Student: What chemical problem does a binder face on the FAS1-like dehydratase domain-containing protein from Chloroflexota?

Tutor: The site mixes nonpolar side chains with charged groups and exposed backbone. A binder has to cover the greasy parts without leaving polar atoms buried and unpaired.

Student: The target sequence is MPDLEDLTPEMKAAIGQEVGAPVIYEVTTQGIRTFARAVGYTNPIYYDADAARAKGHRDLLAPPGFYGMPIYDPSAGGAIENNTSGAVWEQLYPRRLNGGTEVEPVEHVYAGDVLEARTRVTNLALRTSRMGQMLVREAETVYTRTSDGAIVGRMRNTGLRY

The starting binder, a 79-residue minibinder, is MKIILLDKMYLPFKDDDGEPIYVAVQLYLIKGPKPRKVLFVAFYHNDEPKISATQISEDATDEEIFEKVKEMVKELLEE

In silico complex, binder last:
């Protein structure tokens, strides 16, 4: 495949735009406890809502970085968890590498919270390496609690495609 | 101990009656002196949430991860 000299017009137009449908996450007591056990957390605030309240939390606390389980929407097909499905860069650069993930927690998350995750492409850039041309994609996912509109966290991801 | 979400996806499975189930899979990296990955698997079956999580090695391959997800789904369907 010949190298591109610059981003395509479609790629340029994608910068700043949301990709994929919003994904709804449920943060449940069962999910919190199951995740905390697998990670090895022992603090009672992740297992016992009364222990969490005794420490000043309003309910059972989700571990940092855990945002629950997604609610499957069959009308969206199989692309719900693939925020870039159908994007032009997937056709041109089909192979992926994870280039890094950064999480910025903003507010605590608790059992019973419902979160909406929206992902936006923040940058696309072409790089030349010894392996050939690569596309660097930067994206940000914002997690918002639906009950009060609060942003509870942001996740920034750098993906490499080639 | 720092926890990083590495990937998330839906995988299509079928239950014992042939009905489709869509399994949410989340892969986390647990950073620390003994880094490892955690698989979190969740889906609804007959309106009940089925949830399981397990540790796997940091060096697990994509094939090993997929095979582990299949085992976890099978075990959850047998509950």
């Amino acid at each position: 495949m010949p190298d591109l000299e610059d981003l395509t017009p479609e790629m340029k137009a994608a910068i700043g735009q949301e990709v994929g449908a919003p994904v709804i996450y449920e943060v449940t007591t069962q999910g919190i406890r199951t995740f905390a056990r697998a990670v090895g957390y022992t603090n009672p605030i992740y297992y016992d809502a009364d222990a969490a309240r005794a420490k000043g939390h309003r309910d059972l606390l989700a571990p940092p970085g855990f945002y629950g389980m997604p609610i499957y929407d069959p009308s969206a097909g199989g692309a719900i968890e693939n925020n870039t499905s159908g994007a032009v860069w997937e056709q041109l650069y089909p192979r992926r590498l994870n280039g890094g993930t950064e999480v910025e927690p903003v507010e605590h998350v608790y059992a019973g919270d419902v979160l909406e995750a929206r992902t936006r492409v923040t940058n696309l850039a072409l790089r030349t390496s010894r392996m050939g041309q690569m596309l660097v994609r930067e994206a940000e996912t914002v997690y918002t609690r639906t009950s009060d509109g609060a942003i509870v966290g942001r996740m920034r991801n750098t993906g490499l495609r080639y | 101990m720092k926890i990083i979400l590495l990937d998330k996806m839906y995988l299509p499975f079928k239950d014992d009656d042939g009905e489709p189930i869509y399994v949410a899979v989340q892969l986390y990296l647990i950073k620390g002196p003994k880094p490892r990955k955690v698989l979190f698997v969740a889906f609804y079956h007959n309106d009940e949430p089925k949830i399981s999580a397990t540790q796997i090695s940091e060096d697990a391959t994509d094939e090993e991860i997929f095979e582990k997800v299949k085992e976890m789904v099978k075990e959850l369907l047998e509950e």

How are substitutions in the binder judged?

Tutor: Each round is compared with the parent, the best design so far. All structures and outcomes are computed predictions, not measurements.

Student: Is leucine in place of Tyr22 favourable or unfavourable for binding?

Tutor: Unfavourable, by prediction, so the parent stays. Tyr22, on the binder's second strand, rests against target Tyr72. Leucine keeps that contact and adds target Ile80, but may be a poorer partner for an aromatic ring.

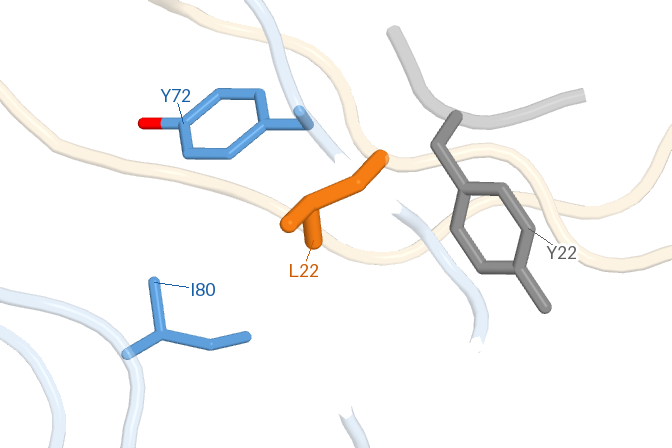
Leucine (orange) in place of Tyr22 (gray), with target Tyr72 and Ile80 (blue). Throughout, dashed lines are the polar contacts of just the one model drawn; some don't hold up in repeat predictions, and the text doesn't count them.

Student: Is leucine in place of Met9 enhancing, neutral or detrimental?

Tutor: Neutral for predicted affinity, and it is not kept. Neither side chain at this first-strand position makes lasting contact with the target.

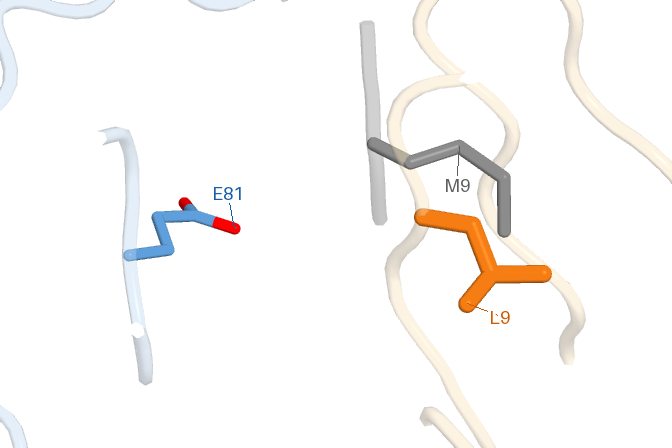
Leucine in place of Met9, with target Glu81.

Student: With glutamate in place of Val38 and asparagine in place of Phe40, does the binder gain or lose affinity?

Tutor: It loses a great deal in the prediction, and the pair is dropped. On the third strand, Val38 covers target Ala38 and Val39, while Phe40 meets target Gly31, Phe35 and Phe66. The variant cannot be placed reliably. Burying polar groups on this greasy patch is probably costly, though neither substitution is isolated.

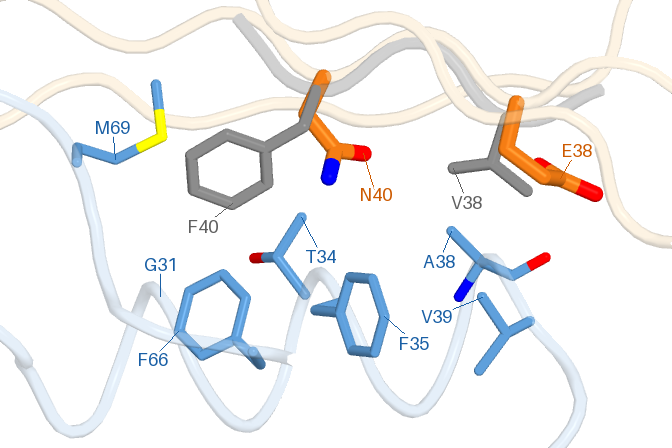
Glutamate in place of Val38 and asparagine in place of Phe40, with target Phe35, Ala38, Val39 and Phe66.

Student: Is binding lower or higher with alanine in place of Leu6 and leucine in place of Tyr28?

Tutor: Much lower, as modelled, so the parent stands. Leu6 only grazes target Asn98, whereas Tyr28, on the second strand, leans on target Phe35. No dependable binding arrangement emerges for the variant. I suspect the lost ring, but both side chains shrink together.

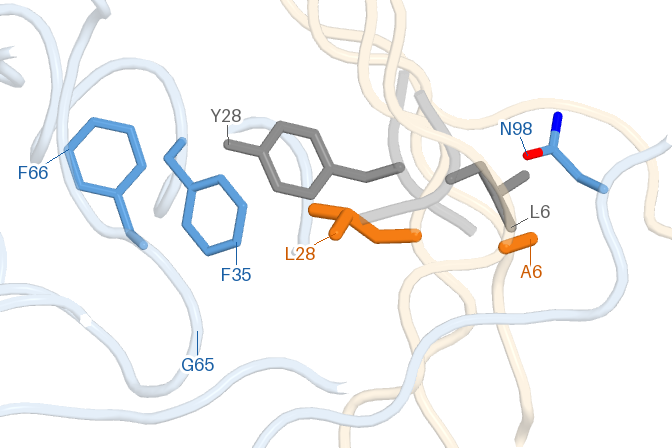
Alanine in place of Leu6 and leucine in place of Tyr28, with target Phe35 and Asn98.

Student: Are phenylalanine in place of Leu5, arginine in place of Leu6 and valine in place of Ala53 favourable together?

Tutor: They are predicted to be unfavourable and are discarded. Position 5 leaves target Met155 for Asn98 and Gly100. Arg6 takes over Met155 and hydrogen-bonds to target Thr101 and Tyr143, while Val53 sits more firmly against target Thr34 and Ala38. However, the binder shifts, parting its Phe40 from target Phe35 and its Val38 from target Ala38. The new contacts may not repay that disturbance.

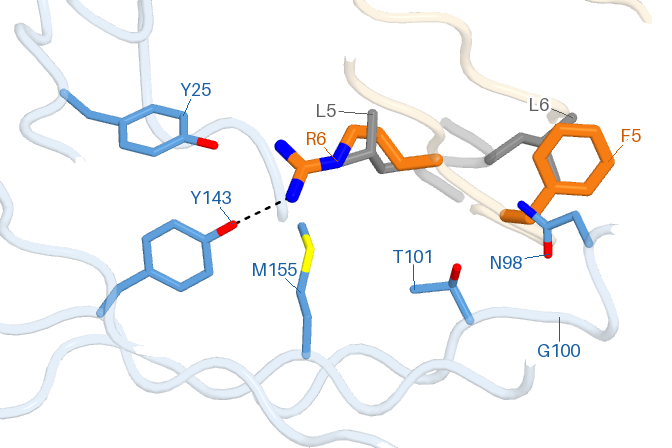
Phenylalanine in place of Leu5 and arginine in place of Leu6, with target Asn98, Thr101, Tyr143 and Met155, and the old binder laid onto the new pose.

Student: How would you classify threonine in place of Ile3, isoleucine in place of Leu6 and leucine in place of Pro49?

Tutor: Enhancing, in the prediction, and this becomes the parent. On the first strand, Thr3 keeps isoleucine's contacts with target Phe35 and Val39, gives up Tyr41, and hydrogen-bonds to the backbone of target Pro64. Ile6 and Leu49 only skim the target, while binder Phe40 gains target Thr34 and Met69. Threonine's hydroxyl may suit the polar edge of this patch, but the credit belongs to the set.

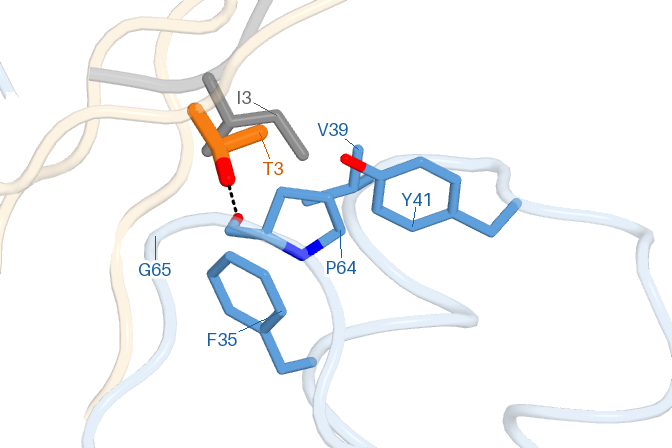
Threonine in place of Ile3, with target Phe35, Val39, Tyr41 and Pro64.

Student: Does leucine in place of Ile4 gain or lose affinity?

Tutor: Neither, as computed, so Ile4 stays. The contact moves from target Thr101 to Val103, apparently an even trade along that target strand.

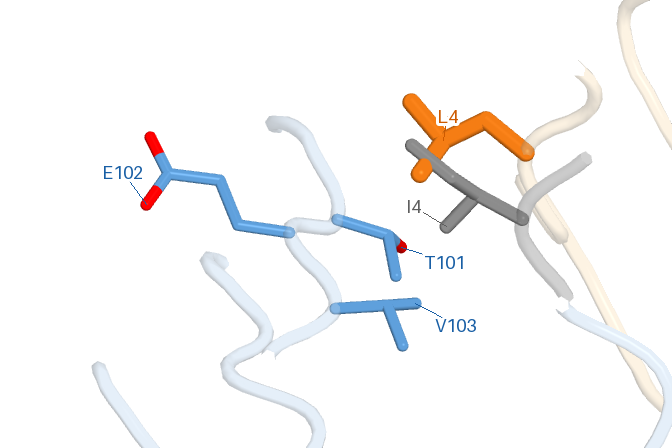
Leucine in place of Ile4, with target Thr101 and Val103.

Student: Is binding lower or higher with tryptophan in place of Phe40 and glutamate in place of Ala53?

Tutor: Predicted binding is far lower, and neither is kept. Phe40 sits among target Thr34, Phe35, Phe66 and Met69, and Ala53 lies just beside target Thr34 and Ala38. The variant's placement is too uncertain to read contacts from. Tryptophan may be too bulky, or glutamate may bring charge too close to the target helix.

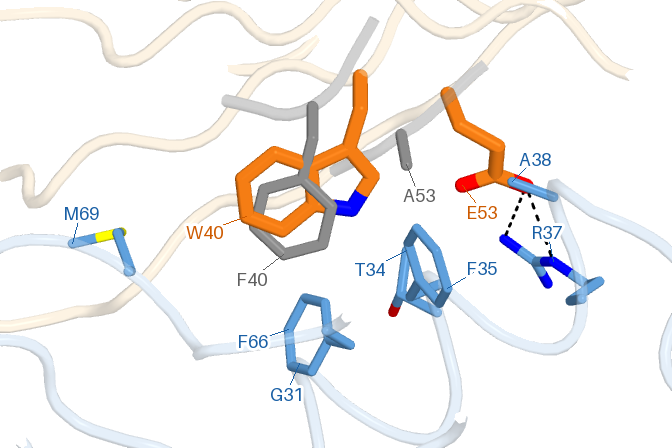
Tryptophan in place of Phe40 and glutamate in place of Ala53, with target Thr34, Phe35, Ala38, Phe66 and Met69.

Student: Is valine in place of Leu11 favourable or unfavourable?

Tutor: Neither; it looks neutral in the prediction, and the parent is unchanged. Like position 9, this one has no sustained hold on the target with either side chain.

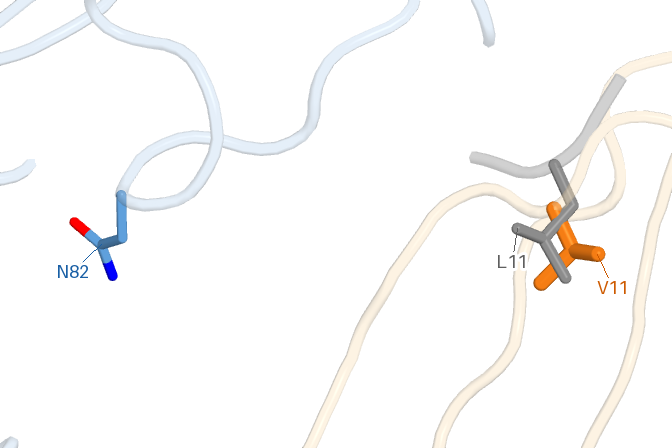
Valine in place of Leu11, with target Asn82.

Student: What is the effect of asparagine in place of Tyr44 with tyrosine in place of Gln55?

Tutor: Detrimental to modelled affinity, so both are dropped. Tyr44, on the third strand, hydrogen-bonds to target Glu26, whereas the shorter asparagine touches target Ile71 instead. Tyr55 preserves glutamine's bond to the backbone of target Ala38, but binder Val38 loses target Val39. Either loss could contribute.

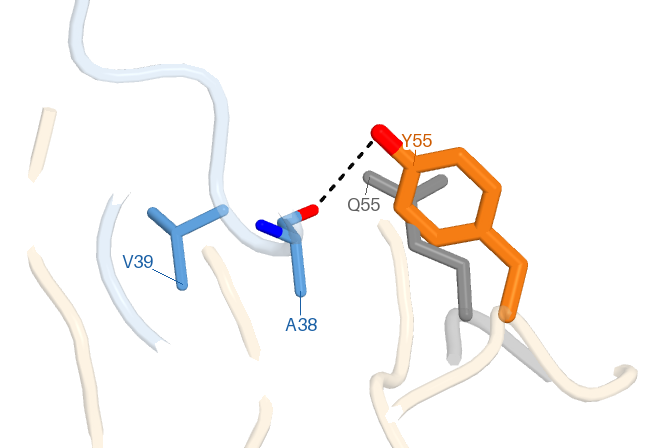
Tyrosine in place of Gln55, with target Ala38 and Val39.

Student: Does the binder gain or lose with phenylalanine in place of Met1 and tyrosine in place of Gln26?

Tutor: It loses heavily in predicted affinity, and the parent remains. Phe1 meets target Val39 and Tyr41 just as methionine does. On the second strand, Gln26 hydrogen-bonds to the backbone of target Gly68 and touches Met69. Tyr26 exchanges these for target Tyr25 and Pro70, while binder Ala24 loses Pro70. The ring may crowd the loop and leave its backbone unpaired.

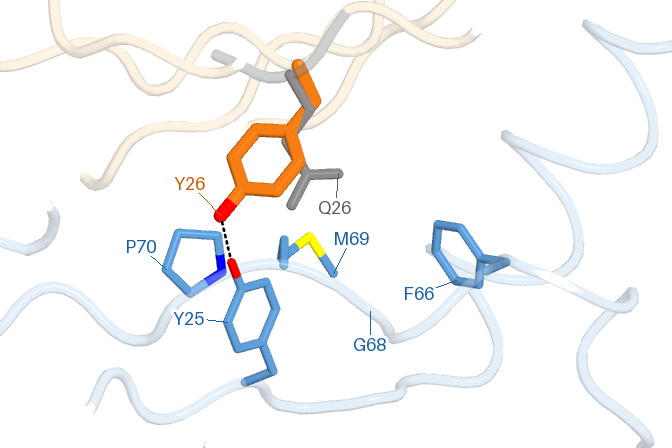
Tyrosine in place of Gln26, with target Tyr25, Gly68, Met69 and Pro70.

Student: Is binding lower or higher with tryptophan in place of Tyr22, tyrosine in place of Gln26 and glutamine in place of Ile51?

Tutor: Far lower, by prediction, so none carries forward. Trp22 keeps target Tyr72 and adds Gly77 and Gly78. Gln51 loosens isoleucine's hold on target Gln30 and Thr34, and Tyr26 again lacks the bond to target Gly68. Two large losses sharing Tyr26 cast suspicion on it, although it never appears alone.

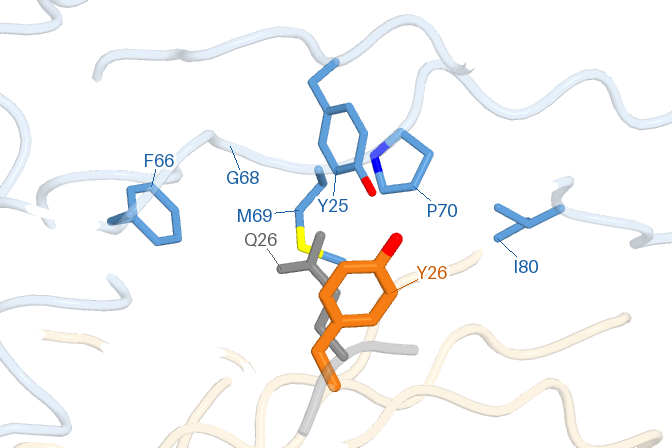
Tyrosine in place of Gln26, with target Tyr25, Gly68, Met69 and Pro70.

Student: Are valine in place of Ile4 and methionine in place of Phe40 favourable or unfavourable?

Tutor: Favourable, as modelled, and the pair forms the new parent. Val4 touches both target Thr101 and Val103. Met40 keeps the ring's partners and adds target Gly31. Elsewhere, binder Tyr10 and Lys31 gain hydrogen bonds to the backbones of target Pro70 and Thr101, respectively. A flexible nonpolar chain may fit where polar asparagine and bulky tryptophan struggle, but each comes with another substitution.

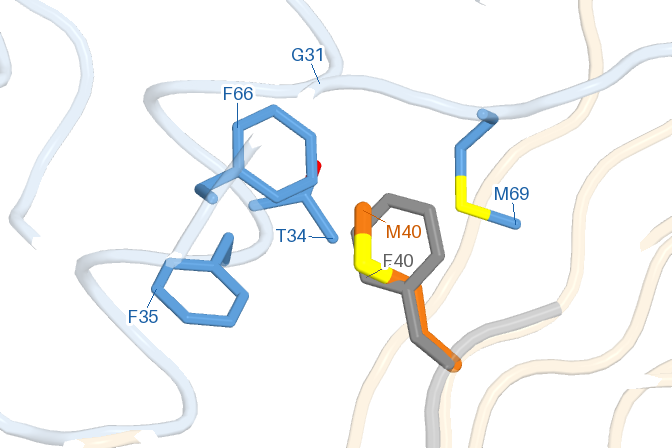
Methionine in place of Phe40, with target Gly31, Thr34, Phe35, Phe66 and Met69.

Student: Is phenylalanine in place of Tyr10 enhancing, neutral or detrimental?

Tutor: Enhancing for predicted affinity, and it joins the parent. Removing the hydroxyl from this first-strand residue costs the bond to target Pro70 and the contact with Glu81. The ring still lies against target Pro70, Tyr72 and Ile80, and adds Ile71. Binder Lys8 trades its hydrogen bond to target Tyr25 for a salt bridge with Glu81. This substitution stands alone, so the gain is its own, perhaps because a plain ring is easier to bury here.

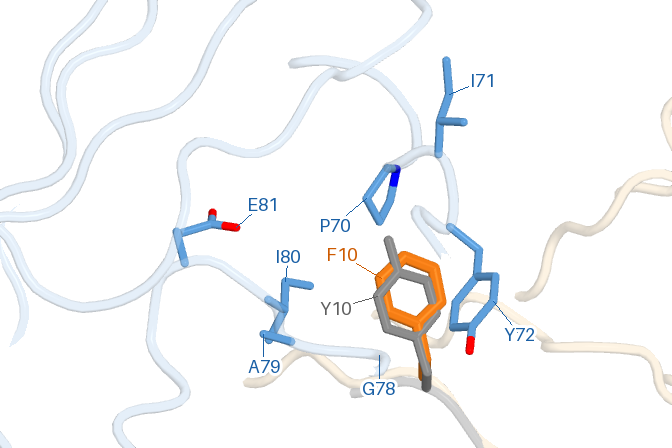
Phenylalanine in place of Tyr10, with target Pro70, Ile71, Tyr72, Ile80 and Glu81.

Student: Do phenylalanine in place of Tyr28, valine in place of Ile30 and glutamate in place of Asp62 gain or lose affinity?

Tutor: Neither, in the prediction, so the parent is retained. Phe28 keeps target Phe35 and adds Phe66, Val30 still meets target Val39, and position 62, on the binder's helix, stays out of the interface. Beside the earlier Leu28 variant, this suggests that the ring matters more than its hydroxyl.

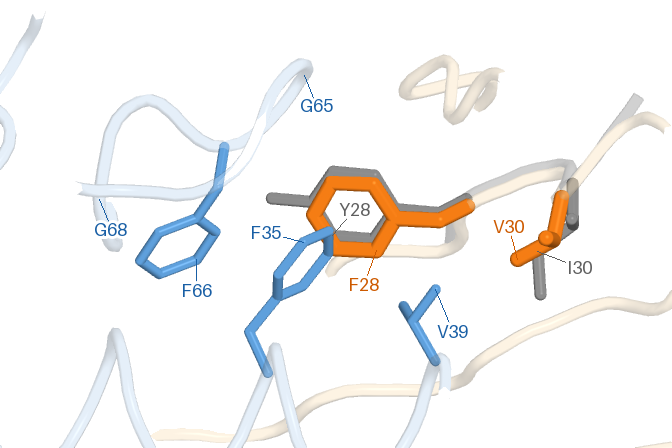
Phenylalanine in place of Tyr28 and valine in place of Ile30, with target Phe35, Val39 and Phe66.

Student: Which design is best overall?

Tutor: The one carrying Thr3, Val4, Ile6, Phe10, Met40 and Leu49. It is predicted to bind far better than the start, with a confidently modelled interface. Its sequence is MKTVLIDKMFLPFKDDDGEPIYVAVQLYLIKGPKPRKVLMVAFYHNDELKISATQISEDATDEEIFEKVKEMVKELLEE

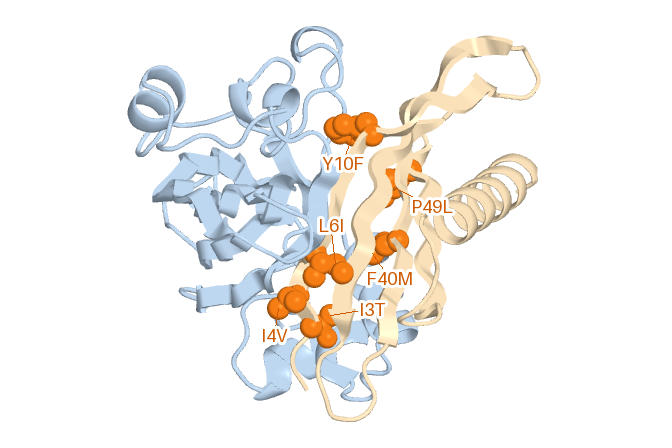
The whole final complex, with the target pale blue, the binder pale orange and side chains that differ from the start as orange spheres.

Student: What does this target want from a binder?

Tutor: The predictions favour nonpolar cover for the target's patch around Phe35, Ala38, Val39 and Phe66, supplied by binder Val38, Met40, an aliphatic residue at 30 and an aromatic ring at 28. The target loop from Pro70 to Ile80 suits phenylalanine at binder position 10 and tyrosine at 22, while small branched Thr3 and Val4 fit along the first strand.

Around those patches, they favour keeping polar partners: binder Gln26 for the backbone of target Gly68, Tyr44 for target Glu26, and Lys8 for target Glu81. They argue against leucine at 22 and, less certainly because the substitutions come in groups, against polar residues at 38 and 40, tryptophan at 40, tyrosine at 26 and bulky replacements at 5 and 6 that may shift the binder.